The patch of target that concerns us runs from the end of a helix, through a short loop, and onto a β-strand. It offers a mixture of glutamine side chains, small hydrophobic residues and backbone groups, with charged residues nearby. It belongs to Prp, a bacterial ribosomal processing cysteine protease, and the binder is a nanobody of 115 residues.

The target sequence: MLKVRFREDGRGRLSSFSAEGHVEYAVETDDVVCAAASAILQAAWLGLQEHLQIAVEAERSPGTLRLRWGEDGRASREAQAVLGTARLAIETLARQYPQNIAVSTARD

The starting nanobody: QVQLVESGGGLVQAGGSLRLSCAASGFISDINNMAWYRQAPGKEREWVAAIWVKRDSIKYADSVKGRFTISRDNAKNTVYLQMNSLKPEDTAVYYCYVLSDDSYWGQGTQVTVSA

Structure prediction before any mutation:
């Protein structure tokens, strides 16, 4: 199961996301659904990092990815649109495949 | 494994200057960006400056614009931070950050600006 967590700051602006899970023993369906979710998150990262040039702190370890950004990403309407779209897409996948993806949003 | 090592930190009076350097212990391929972060005691780490390598684009945090200059040496994967007109508020541990397929953090170098 892939676990995706978004965070909002005290003003409701998206401030980080994390993804945790292993795609190792999964049946083909699990691999495909997790791959789709990972691609959505990677596209959001690319949009922030390269398209919008927002400074992103990335932490990677086996089965875990965490991204965080500061005020420039929180205040950017374009960045919030990229992130909001990614969250909606992940939430849609989680509704369709609740055994493969869990998603939540927490506020600071 | 590749490690980032910062140097050039120290104690300086307000209005003074320091130049930070960050060198990799080995080669890092396909670098996306290189950046400086800082963390003051009791505060969260904050972004200071970055270079997006592919576009050769540079951005600064508002608090350092006009005072700090980031630069790099492509041949050695080395990044620099020239810090001018230093203020006591600039006192922090400064960290080098390099993003490629992996992310790399330095151990940090202390900068202390006295009044």
């Amino acid at each position: 199961m892939l676990k995706v967590r978004f965070r909002e700051d005290g003003r409701g602006r998206l401030s980080s996301f994390s993804a945790e899970g292993h795609v190792e023993y999964a049946v083909e369906t699990d691999d495909v659904v997790c791959a789709a979710a990972s691609a959505i998150l990677q596209a959001a990262w690319l949009g922030l990092q390269e398209h919008l040039q927002i400074a992103v702190e990335a932490e990677r370890s086996p089965g875990t990815l965490r991204l965080r950004w500061g005020e420039d990403g929180r205040a950017s309407r374009e960045a919030q649109a990229v992130l909001g779209t990614a969250r909606l897409a992940i939430e849609t996948l989680a509704r369709q495949y609740p055994q493969n993806i869990a998603v939540s949003t927490a506020r600071d | 494994q590749v490690q980032l090592v910062e140097s050039g930190g120290g104690l300086v009076q307000a209005g003074g200057s320091l130049r930070l350097s960050c060198a990799a212990s080995g080669f890092i391929s396909d670098i996306n960006n290189m950046a400086w972060y800082r963390q003051a005691p009791g505060k969260e780490r904050e972004w200071v400056a970055a270079i997006w390598v592919k576009r050769d684009s540079i951005k600064y945090a508002d608090s350092v614009k006009g005072r700090f200059t980031i630069s790099r040496d492509n041949a050695k994967n080395t990044v620099y931070l020239q810090m001018n007109s230093l203020k006591p508020e600039d006192t922090a541990v400064y960290y080098c950050y390099v993003l490629s397929d992996d992310s790399y953090w330095g151990q940090g170098t202390q900068v202390t600006v006295s009044a």

Numbering is sequential along each chain and follows no antibody scheme. All the structures and all the changes in binding come from computer prediction, and none has been measured at the bench. Each mutant is made from, and compared with, the best design so far, which we call the parent.

Y97H, in the nanobody's CDR3, decreases predicted affinity. Histidine offers a smaller, more polar ring than tyrosine, but neither this mutant nor the starting design can be placed reliably on Prp, so we have no contacts to compare.

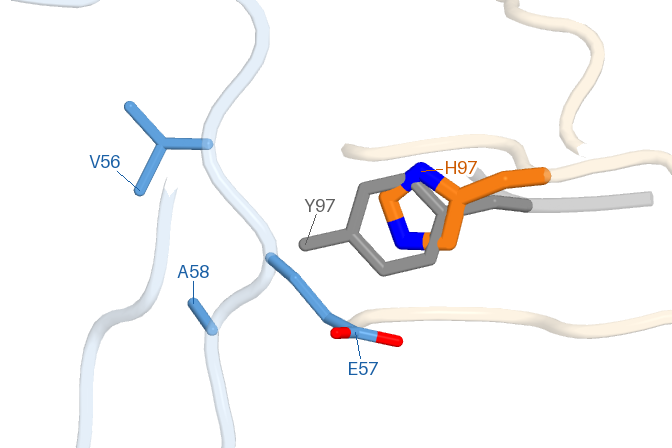
Y97H is shown with target V56, E57 and A58, with the old side chain in gray, the new one in orange and target residues in blue. Here and below, any dashes link polar atoms that lie close in one sampled model; the text follows the consensus of the predictions, so the two can differ.

With Y97F, predicted affinity also decreases. This edit keeps the ring and removes only the hydroxyl. That hints at a use for the hydroxyl, though the binding mode is too uncertain to give it a partner.

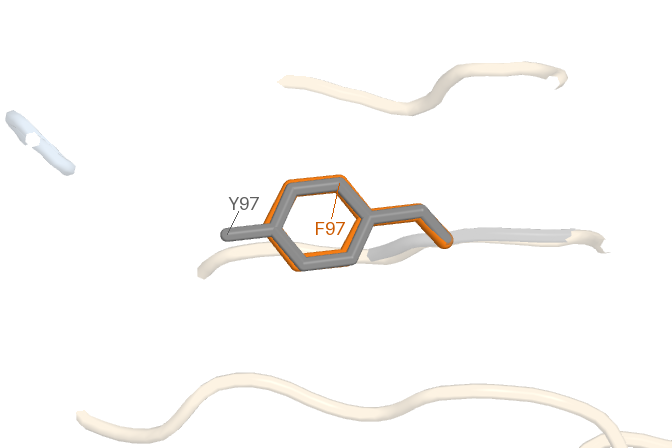
Y97F is shown with the parent laid onto the mutant's pose and no target residue close enough to draw.

Y97L likewise lowers predicted affinity, and the placement is still unresolved. Tyrosine thus does better here than a polar ring, a plain ring or an aliphatic side chain, perhaps because it combines a broad aromatic face with a polar tip.

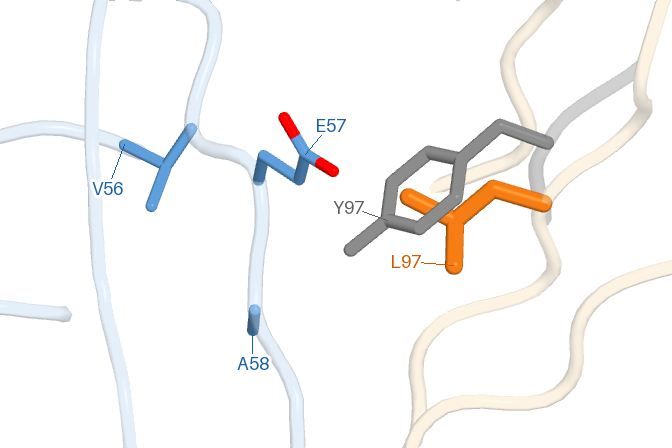
Y97L appears beside target V56, E57 and A58.

In CDR2, the pair R55L/S57T decreases predicted affinity. The loop loses a positive charge and gains a β-branched residue, and without a dependable complex we cannot tell which matters.

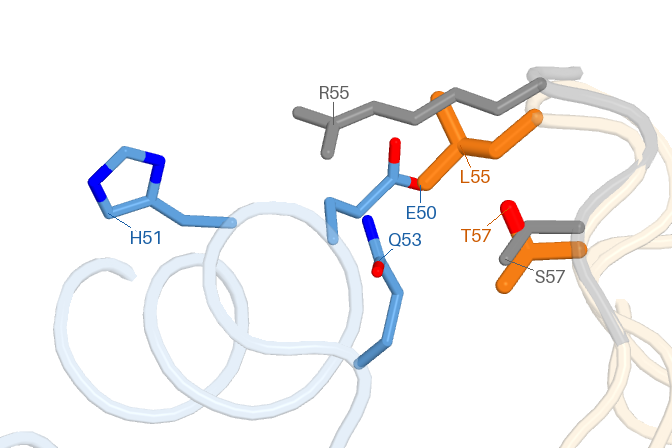
R55L/S57T is drawn with target E50, H51 and Q53.

Predicted affinity falls with S57Y. A large aromatic group replaces a very small side chain, but there are no trustworthy contacts to show whether bulk is the problem.

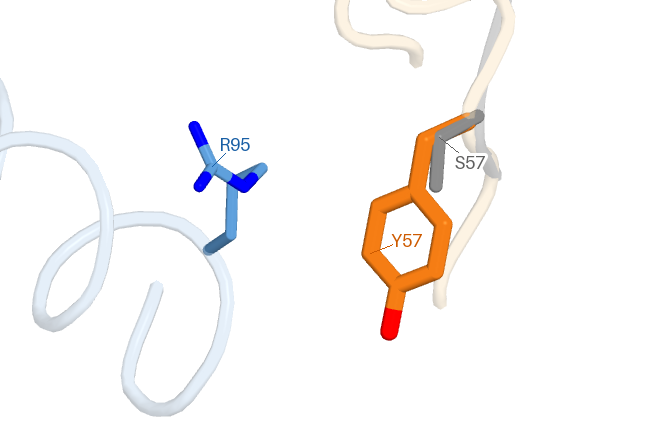
S57Y is shown near target R95, with the parent superposed on the mutant's pose.

S103K, in CDR3, brings a decrease in predicted affinity. It puts a long, positive side chain directly after the binder's D101 and D102. How that affects the approach to Prp remains unclear.

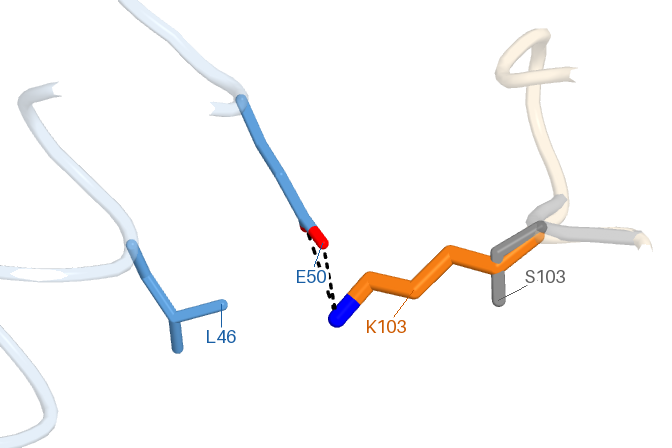
S103K is drawn with target L46 and E50, with the parent laid onto the mutant's pose.

For N32R/S103Y, predicted affinity is below the parent's. Both edits enlarge small polar residues, one in CDR1 and one in CDR3, and the poorly defined complex lets us blame neither in particular.

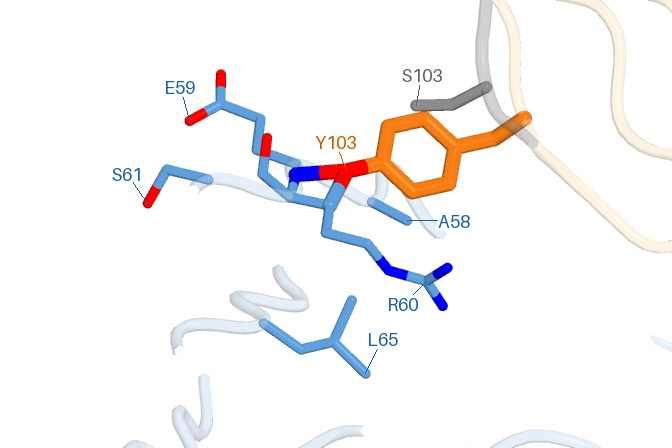
The S103Y edit is shown with target A58, E59, R60, S61 and L65.

R55S decreases predicted affinity. Since this edit comes alone, it suggests that the arginine's length or charge is useful, although we cannot assign it a contact in this parent.

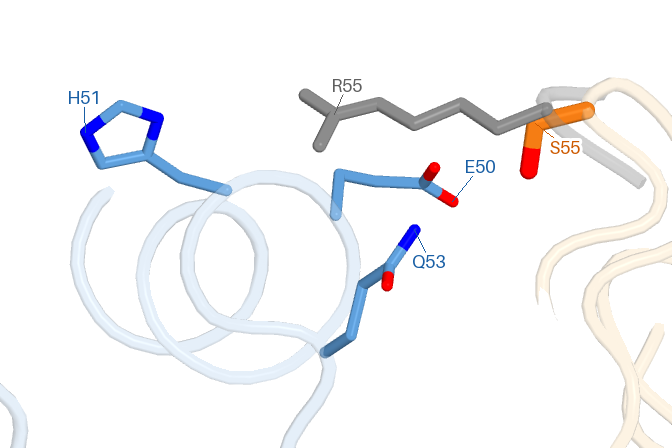
R55S appears with target E50, H51 and Q53.

W52N, also in CDR2, reduces predicted affinity. Trading an indole for a short amide gives up much of the loop's nonpolar surface, which is a plausible cost, but the docking is too doubtful to confirm it.

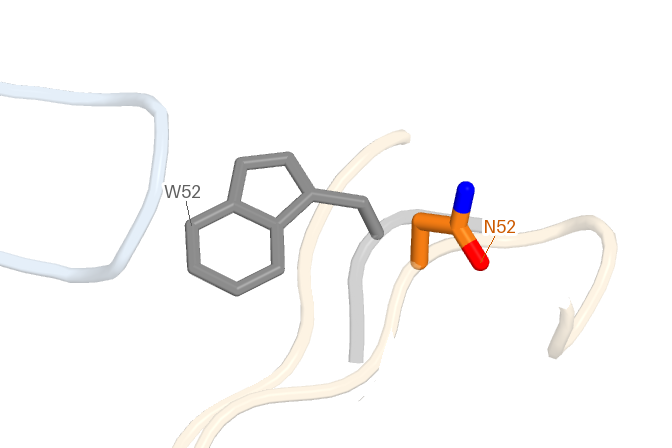
W52N is shown with the parent superposed on the mutant's pose and no target residue within drawing range.

The mutant R55Q/D102E shows decreased predicted affinity and again has no settled orientation. The result fits a preference for arginine at binder position 55, though the longer acid in CDR3 could also contribute.

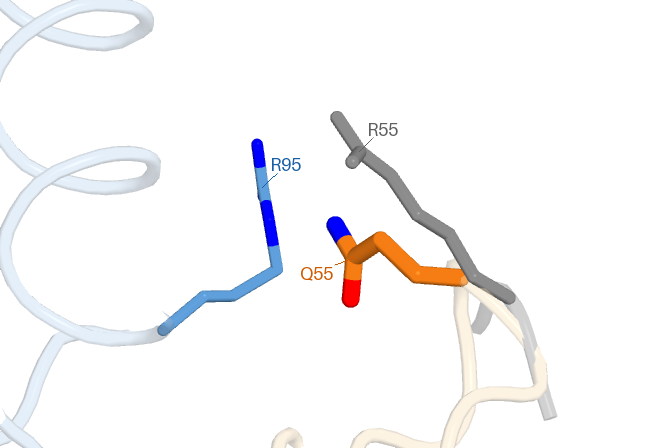
The R55Q edit is drawn near target R95, with the parent laid onto the mutant's pose.

With L99D, predicted affinity goes down. A carboxylate is expensive to bury without a partner, which may be the trouble at this CDR3 position, but no reliable contacts back that up.

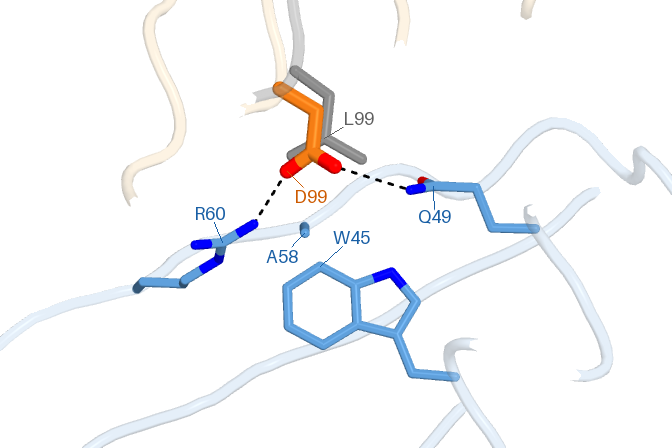
L99D is shown among target W45, Q49, A58 and R60.

S100P, next door, decreases predicted affinity. Proline removes a backbone NH and restricts the shapes CDR3 can take. With the pose undetermined, either explanation is a guess.

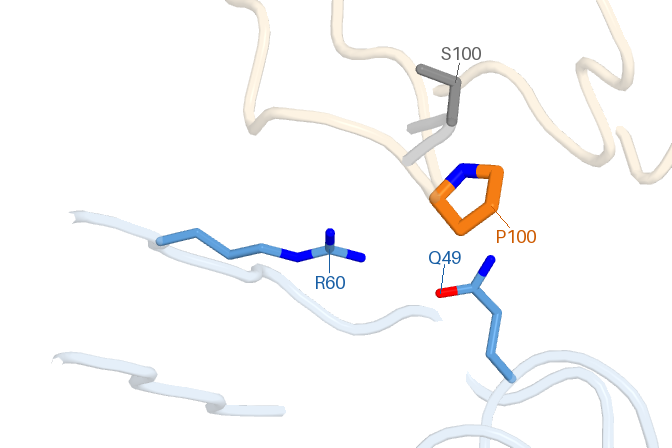
S100P appears with target Q49 and R60.

L99V/D102V leaves predicted affinity essentially unchanged. This mutant can be placed on Prp, with its V99 just grazing target Q49 and its V102 making no consistent contact. Neither valine seems to find much to pack against, and the starting design remains the parent.

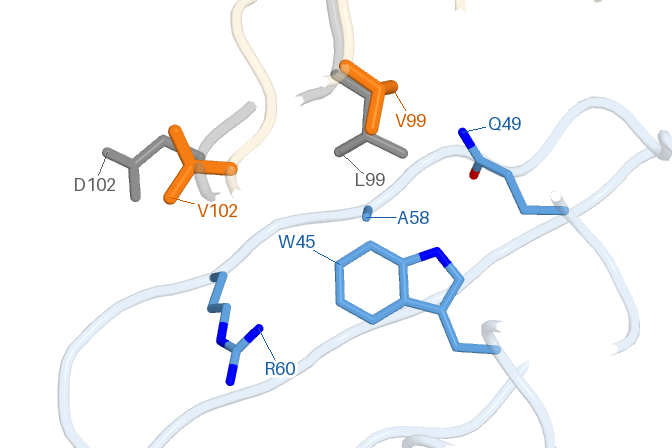
L99V/D102V is drawn with target W45, Q49, A58 and R60.

S57E/S100N lowers predicted affinity. It adds a negative charge to CDR2 and an amide to CDR3, and yields no credible interface from which to read a cause.

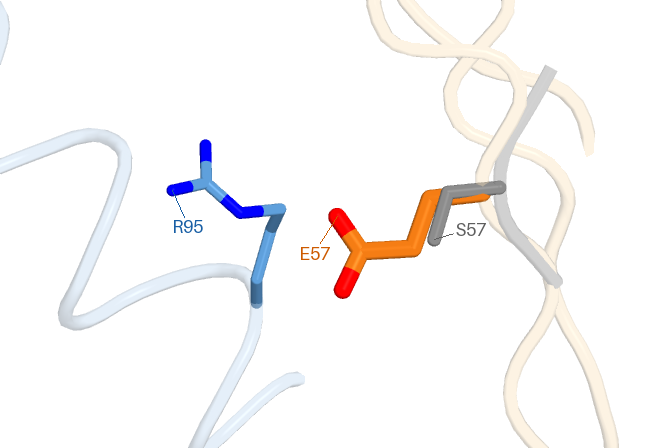
The S57E edit is shown near target R95, with the parent superposed on the mutant's pose.

With W52F/L99Q, predicted affinity increases. Where the parent has no defined binding mode, this mutant sits on the helix end and the loop. Its F52 lies against target Q53, I54 and A55, and its Q99 hydrogen-bonds to target Q49.

A phenyl ring may fit that loop better than the larger indole while keeping the nonpolar surface that asparagine lacks. Glutamine, for its part, can both donate and accept hydrogen bonds, which leucine and valine side chains cannot, and it has more reach than aspartate without the charge. The two edits arrive together, so we cannot divide the credit. Both are carried forward in the new parent.

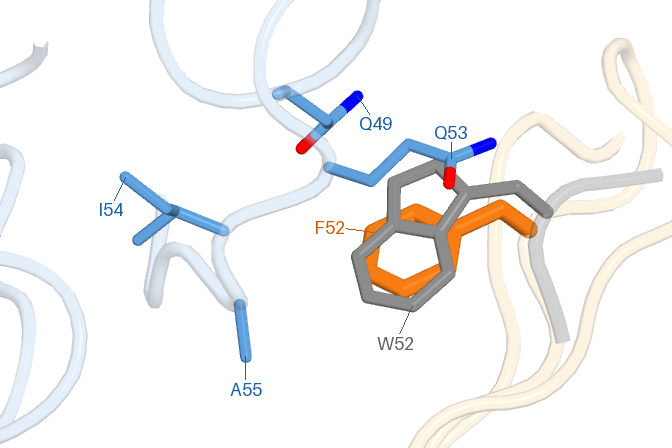
The W52F edit is shown with target Q49, Q53, I54 and A55.

D101G/S103K decreases predicted affinity sharply. In the parent, binder D101 only brushes target R60, while binder S103 hydrogen-bonds to the backbone of target A58. The mutant can no longer be placed with any confidence. Lysine probably cannot reproduce serine's close approach to the strand, and S103K was unfavorable alone in the starting design. Glycine may also loosen CDR3, however, so the size of the loss cannot be pinned on one edit.

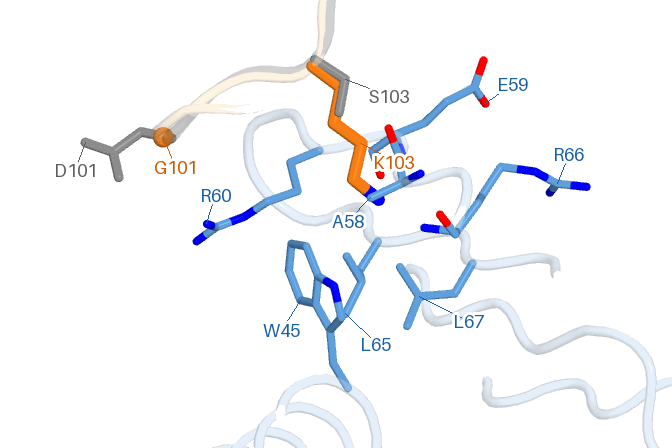
D101G/S103K is laid onto the parent's pose, with target W45, A58, E59, R60, L65, R66 and L67 drawn.

Predicted affinity holds about level with M34L/S57T. Binder position 34, in CDR1, has no persistent contact with Prp as either methionine or leucine. Binder S57 hydrogen-bonds to target Q53, whereas threonine only skims that residue, which suggests the bond is not a major contributor. Neither edit is kept.

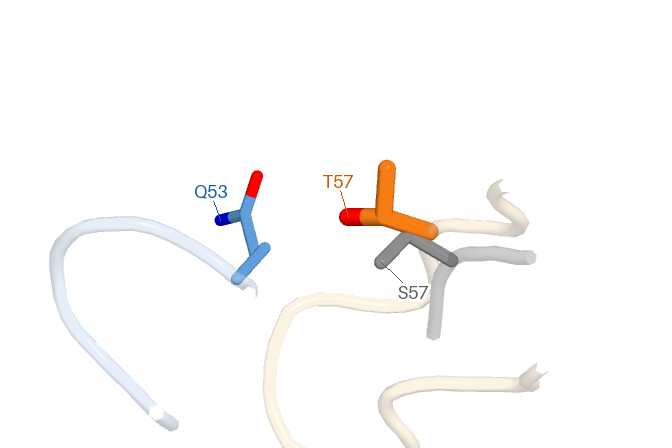
The S57T edit appears beside target Q53.

N33L, in CDR1, produces a large increase in predicted affinity. The parent's N33 hydrogen-bonds to target Q49. Leucine gives up that bond and instead nestles against target Q49 and A55, and binder Q99 gains a hydrogen bond to the backbone of target V56.

Asparagine and leucine are similar in shape, so the likely reading is that this spot prefers a nonpolar occupant. Target Q49 still has a polar partner in binder Q99, and the snugger packing may help that glutamine reach the backbone. This single edit accounts for the gain, and it is kept.

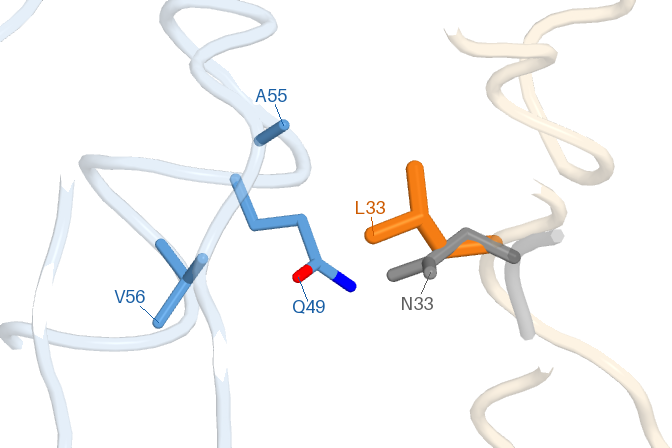
N33L is shown with target Q49, A55 and V56.

The best design overall is N33L/W52F/L99Q, with a confidently modelled interface and far higher predicted affinity than the start.

Its sequence: QVQLVESGGGLVQAGGSLRLSCAASGFISDINLMAWYRQAPGKEREWVAAIFVKRDSIKYADSVKGRFTISRDNAKNTVYLQMNSLKPEDTAVYYCYVQSDDSYWGQGTQVTVSA

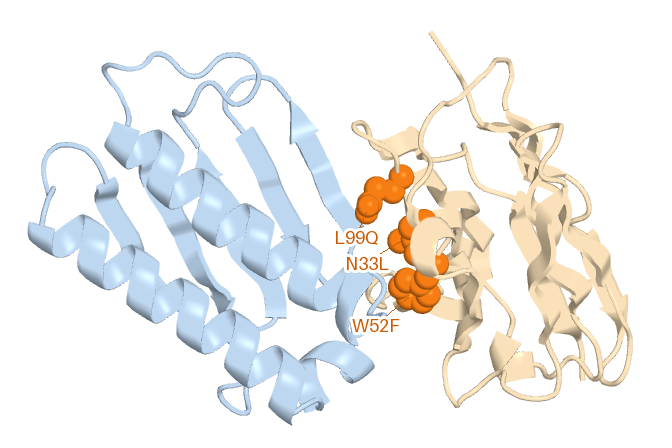
The whole final complex is shown with Prp in pale blue, the nanobody in pale orange and the side chains that differ from the start as orange spheres.

What the predictions favor on this face of Prp is moderate-sized hydrophobic side chains around target Q49 and A55, with a neutral hydrogen-bonding group beside them. Leucine at binder position 33 has the clearest support. Phenylalanine at 52 covers target Q49 and the loop from Q53 to A55, while glutamine at 99 rests on target W45 and bonds to both Q49 and the V56 backbone. Those two binder residues are supported as a pair.

Along the target's strand, the predictions favor keeping binder Y97 and S103, both of which hydrogen-bond to the backbone of target A58. Binder Y97 also packs against target E57, together with framework Y37 and W105. In CDR2, the long R55 reaches the backbone of target E50 and H51, binder K59 bonds to the backbone of target L52, and binder S57 bonds to target Q53. The framework adds W47 against target A55 and D72, and salt bridges from E44 to target R74 and from R45 to target E57, although R45 also lies near the like charge of target R68. No mutant tests K59 or these framework residues.

The predictions argue against replacing binder Y97 or R55, and against asparagine at 52, tyrosine at 57, aspartate at 99, proline at 100 or a bulky residue at 103. Most of that evidence comes from designs with no reliable placement on Prp, so it says more about what to avoid than about why.